Interviewer: The target is a glutaredoxin-related protein: MYTIYGYLPEVQKCINCDSAKRLCTAKGKEFKFISIASGVNENGPIWTPEFHSLLAKLGKTSPAGISLPVIFKGETLIGGFHELRQDIALSK

The starting nanobody is: QLQLVESGGGLVQAGGSMRLSCAASGSIRFYGMGWHRQAPGKQRELVAAIAGNTTYYDDSVKGRFTISRDNTKNTVYLQMNSLKVEDTAVYYCARSKSPFDFRLYWGQGTQVTVSS

Designer: All structures and outcomes here are computed predictions, with no experimental confirmation.

Interviewer: The first round is T54S, in the binder's CDR2. What does Thr54 touch, and does its methyl group matter?

Designer: The starting design has no reliable pose, so its contacts are unknown. The mutation ranks worse. The serine variant cannot be placed either, which leaves the cause open.

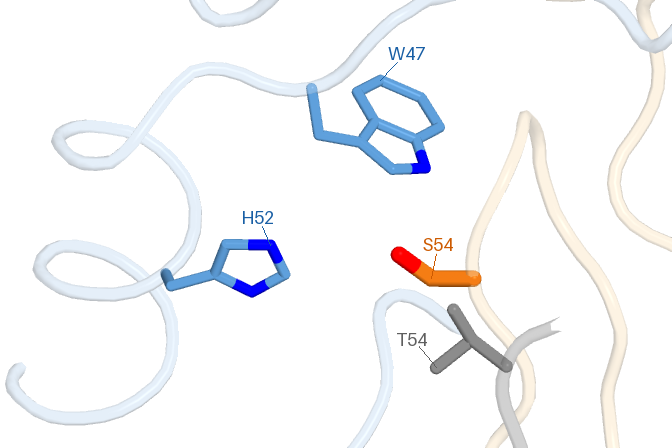
T54S is shown with target Trp47 and His52, with the old side chain gray, the new one orange and target residues blue. Each close-up shows one of several predicted models, with close polar atoms joined by dashes; the text goes by what most predictions agree on, which may be fewer bonds.

Interviewer: What about Y56H, a smaller, more polar ring in CDR2?

Designer: Tyr56 has no assignable partners in the starting design. With histidine, predicted binding is reduced, and the pose remains too uncertain to say why.

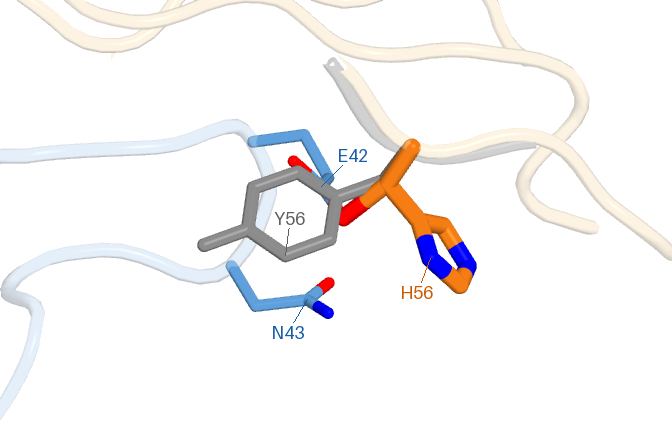
Y56H is shown with target Glu42 and Asn43, the old binder laid onto the new pose.

Interviewer: And P99D, which puts an acid in CDR3?

Designer: The proline's contacts are likewise unknown. Aspartate is predicted to be damaging, again without a trustworthy structure to interpret.

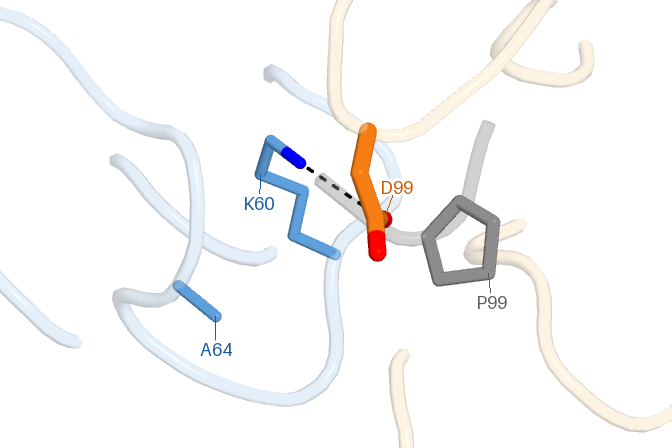
P99D appears with target Lys60 and Ala64, the old binder overlaid on the new pose.

Interviewer: F100Y adds a hydroxyl to the next residue. What happens?

Designer: Phe100 cannot be placed on the target at this stage. The variant probably ranks worse, and its pose is just as doubtful. The starting sequence remains the working design.

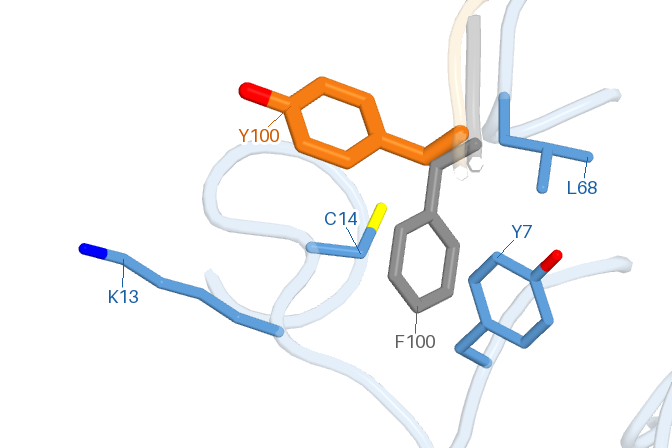
F100Y appears with target Tyr7, Lys13, Cys14 and Leu68, the old binder overlaid on the new pose.

Interviewer: How does G32L fare, in CDR1?

Designer: Gly32 has no side chain and no known contacts. Leucine ranks far better and joins the working design. The complex now has a credible pose, with Leu32 against target Pro63 and Ala64. A hydrophobic side chain plausibly anchors the binder on this small nonpolar patch.

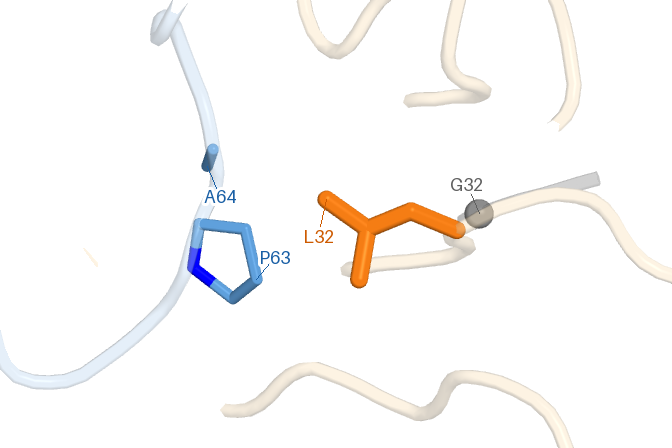
G32L is shown with target Pro63 and Ala64.

Interviewer: With Leu32 in place, what does Y56R do?

Designer: Tyr56 lies against target His52, in a helix, and the loop residues Thr61, Ser62 and Pro63. The arginine variant is predicted to bind far worse and loses its defined pose. A flexible, charged chain may be a poor substitute for a flat ring spanning helix and loop.

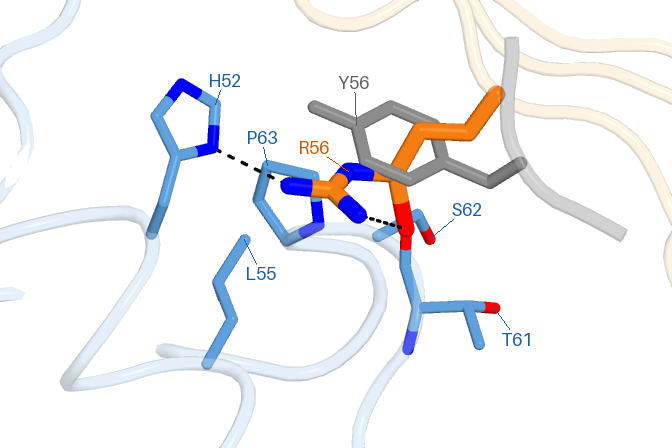
Y56R is shown with target His52, Leu55, Thr61, Ser62 and Pro63.

Interviewer: What about F102S, in CDR3?

Designer: Phe102 nestles among target Trp47, Phe51, Pro63 and Ile66, and its backbone hydrogen-bonds to those of Gly65 and Ile66. Serine is predicted to be very harmful. No dependable pose remains, probably because a small polar group leaves that hydrophobic pocket empty.

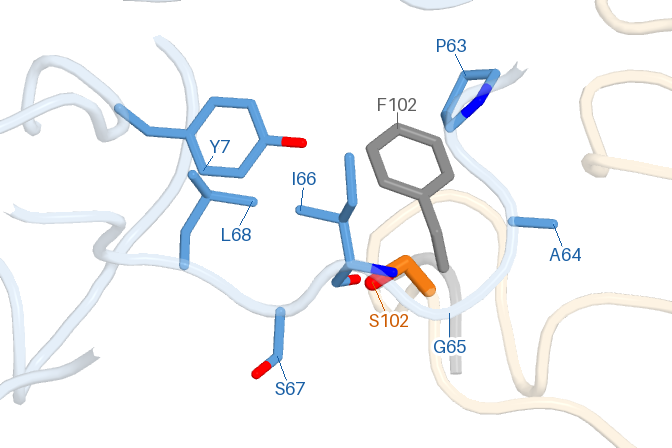
F102S is laid onto the earlier pose, with target Tyr7 and Pro63 through Leu68.

Interviewer: And its neighbour, with D101P?

Designer: Asp101 only grazes target Ile66 and Ser67. Predicted binding is sharply reduced, and the pose becomes uncertain. Such light contacts don't explain this, though aspartate may help shape the loop.

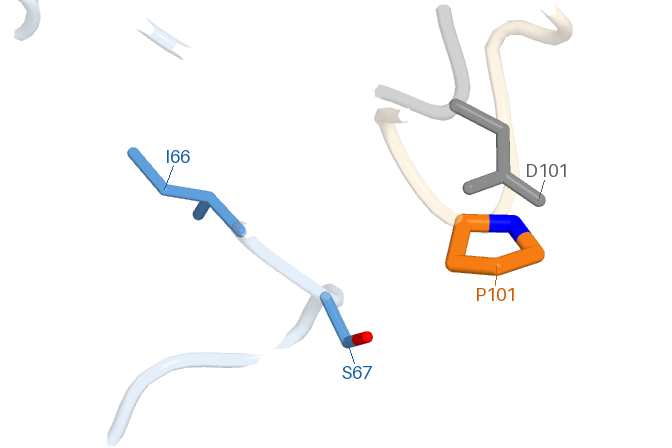
D101P is shown with target Ile66 and Ser67.

Interviewer: F30G removes a ring from CDR1. How does that compare?

Designer: Phe30 rests on target Glu42, Asn43 and Gly44. The mutation is predicted to be advantageous, so the working design now carries G32L+F30G. Gly30 just brushes target Asn43, Gly44 and Pro45. Binder Arg29 gives up a hydrogen bond to the Glu42 backbone, packs against that residue instead and hydrogen-bonds to Asn43. Removing the ring may let Arg29 fit this polar loop better.

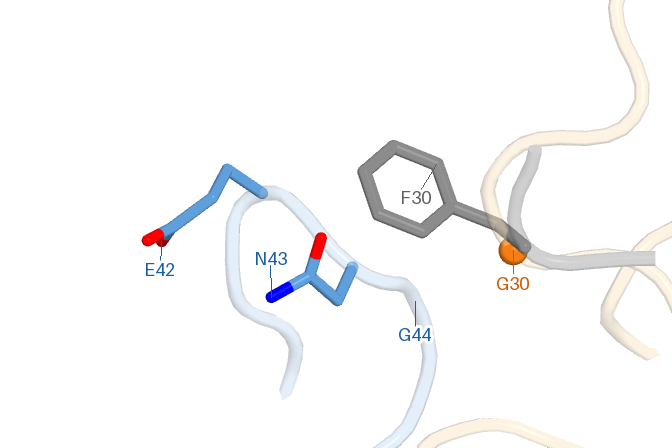
F30G is shown with target Glu42, Asn43 and Gly44.

Interviewer: F102V makes that side chain smaller but keeps it hydrophobic. What follows?

Designer: Phe102 still occupies the pocket lined by target Trp47, Phe51, Pro63 and Ile66. Valine ranks far worse, and the binder cannot be placed reliably. Hydrophobicity alone seems insufficient without the ring's reach and shape.

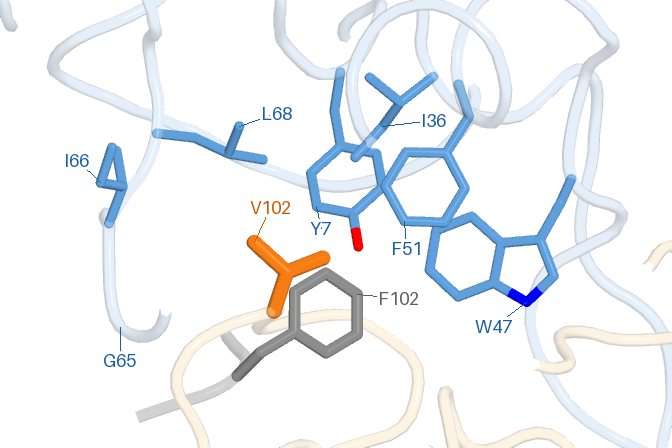
F102V is shown with target residues including Trp47, Phe51 and Ile66.

Interviewer: And a larger ring there, F102W?

Designer: It starts from the same pocket contacts and backbone bonds. The variant is predicted to bind far worse. Tryptophan keeps the pocket partners and also reaches target Ile36 and Leu68, but loses the backbone bond to Ile66. Binder Arg29 loses its bond to target Asn43, and framework Leu46 leaves target Thr61 and Ser62. The extra bulk probably shifts the binder, so touching more residues locally need not improve the overall fit.

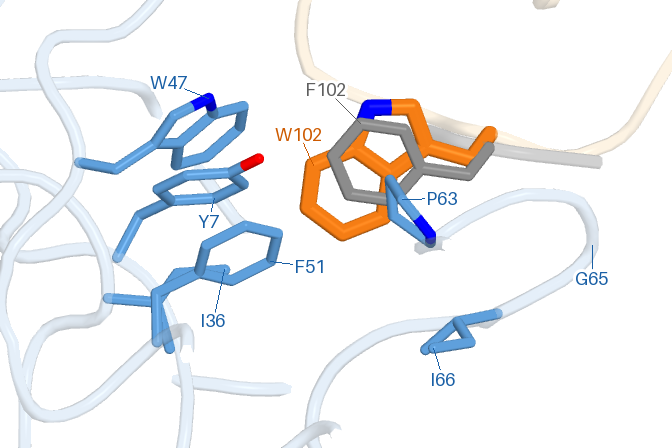
F102W is shown with target residues including Ile36, Trp47, Phe51 and Ile66.

Interviewer: What does F100Y do in the current working design?

Designer: Here Phe100 contacts target Tyr7, Gln12, Val40 and Pro45, and its backbone hydrogen-bonds to Tyr7. The mutation is predicted to be strongly damaging. Of those contacts, tyrosine keeps only the packing against Tyr7, while its backbone pairs with that of target Leu68. Binder Ala51 and Asn71 gain hydrogen bonds to target Trp47 and Asn43, respectively, but binder Arg29, Leu46 and Pro99 lose contacts. The site may not accommodate the hydroxyl, forcing the interface to rearrange.

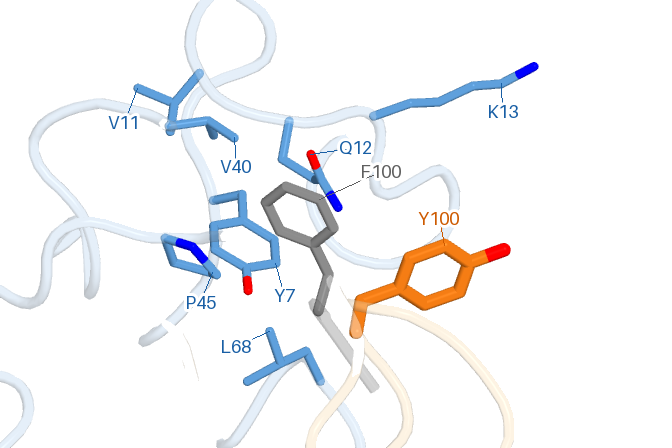
F100Y is shown with target residues including Tyr7, Gln12, Val40, Pro45 and Leu68.

Interviewer: How about R103P, further along CDR3?

Designer: Arg103 leans on target Ser67. With proline, predicted binding is greatly reduced and no clear pose emerges. Besides removing that side chain, proline may distort the backbone next to binder Phe102.

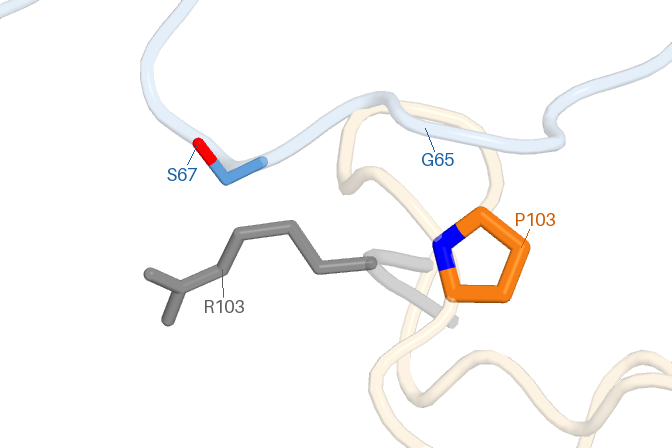
R103P is laid onto the earlier pose, with target Gly65 and Ser67.

Interviewer: L104I swaps one isomer for another. Does it matter?

Designer: Leu104 makes only glancing contact with target Ala64 and Gly65. Isoleucine ranks far worse, with an unreliable pose. The contacts offer no explanation, although branching nearer the backbone could alter CDR3's conformation.

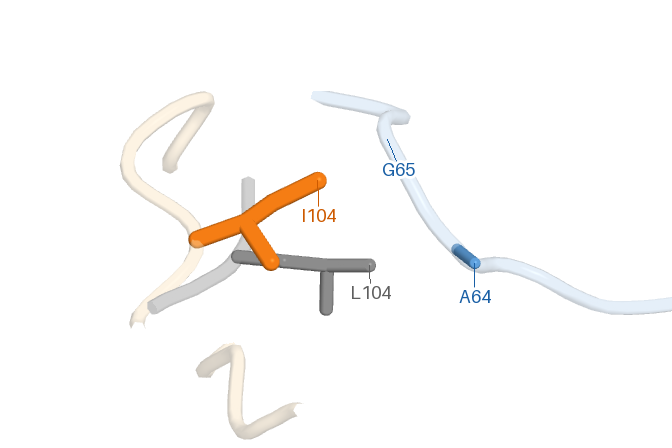
L104I is laid onto the earlier pose, with target Ala64 and Gly65.

Interviewer: What of D101T, which is polar but uncharged?

Designer: Asp101 still skims target Ile66 and Ser67. Threonine is predicted to be very harmful, and the binder's placement becomes doubtful. Since proline behaves similarly, aspartate's charge or shape may support the loop between binder Phe100 and Phe102.

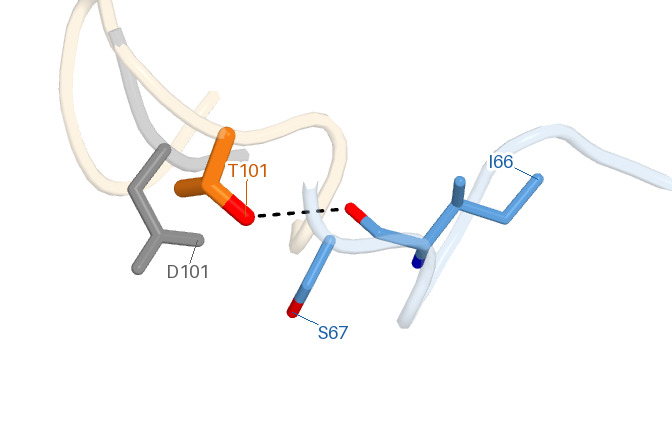
D101T is shown with target Ile66 and Ser67.

Interviewer: Back in CDR2, what does Y56V give?

Designer: Tyr56 now spans target His52, Leu55, Thr61, Ser62 and Pro63. Predicted binding is much reduced. Valine reaches only Thr61. Binder Leu104 gains packing against target Ala64, but Leu46 parts from target Thr61, Arg103 parts from target Ser67, and Phe102 loses its backbone bond to target Ile66. Together with histidine and arginine, this suggests the site suits tyrosine's long aromatic side chain.

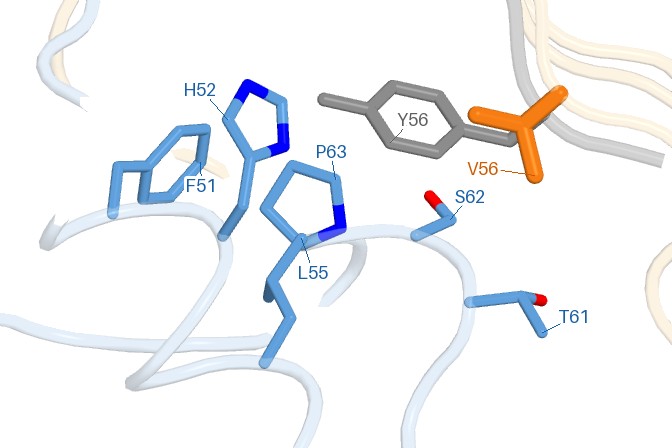
Y56V is shown with target Phe51, His52, Leu55, Thr61, Ser62 and Pro63.

Interviewer: And F100T, with a small branched side chain?

Designer: Phe100 sits among target Tyr7, Gln12, Val40 and Pro45, as before. This variant ranks far worse. Threonine touches target Tyr7, Cys14 and Leu68, pairing backbones with Leu68. Binder Pro99 and Asp101 gain hydrogen bonds to target Tyr7 and Ser67, respectively, while Arg29 loses its bond to target Asn43 and Leu46 leaves target Thr61 and Ser62. As with tyrosine, the loop appears to shift, suggesting that phenylalanine's fit holds it in place.

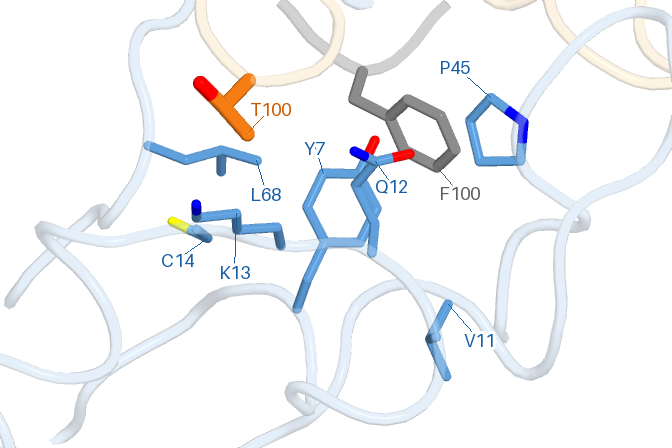
F100T is shown with target residues including Tyr7, Gln12, Cys14, Pro45 and Leu68.

Interviewer: Which design ranks best overall?

Designer: It is G32L+F30G, which ranks far better than the start and has a confidently predicted interface: QLQLVESGGGLVQAGGSMRLSCAASGSIRGYLMGWHRQAPGKQRELVAAIAGNTTYYDDSVKGRFTISRDNTKNTVYLQMNSLKVEDTAVYYCARSKSPFDFRLYWGQGTQVTVSS

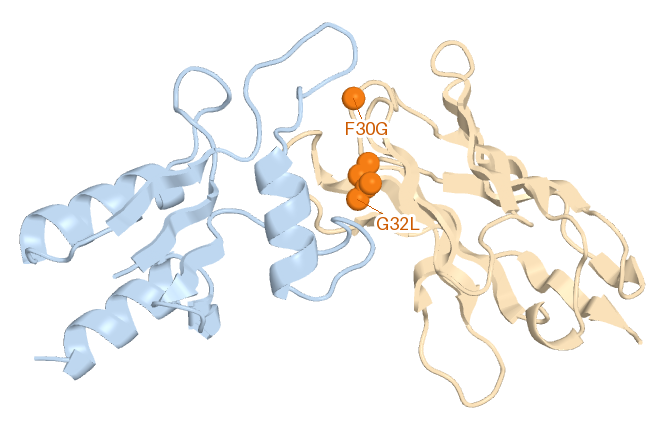
The whole final complex has the target in pale blue, the binder in pale orange and the changed positions, 30 and 32, as orange spheres.

Interviewer: What does this target want from a binder?

Designer: The predictions favor closely fitted aromatic and hydrophobic side chains. Binder Phe102 fills the pocket of target Trp47, Phe51, Pro63 and Ile66, pairing backbones with Gly65 and Ile66. Binder Phe100 fits among target Tyr7, Gln12, Val40 and Pro45, while Tyr56 bridges the target's His52 helix and Thr61 to Pro63 loop. A nonpolar leucine at binder position 32 covers target Pro63 and Ala64, and glycine is favored over phenylalanine at position 30. Binder Arg29, Leu46, Pro99 and Arg103 add surrounding contacts, though no mutation tests the first two.

The predictions argue against shrinking or enlarging the rings at 100 and 102, or replacing Tyr56 with histidine, arginine or valine. They also favor keeping proline out of position 103 and retaining Asp101 and Leu104, which hardly touch the target but may hold CDR3 in shape.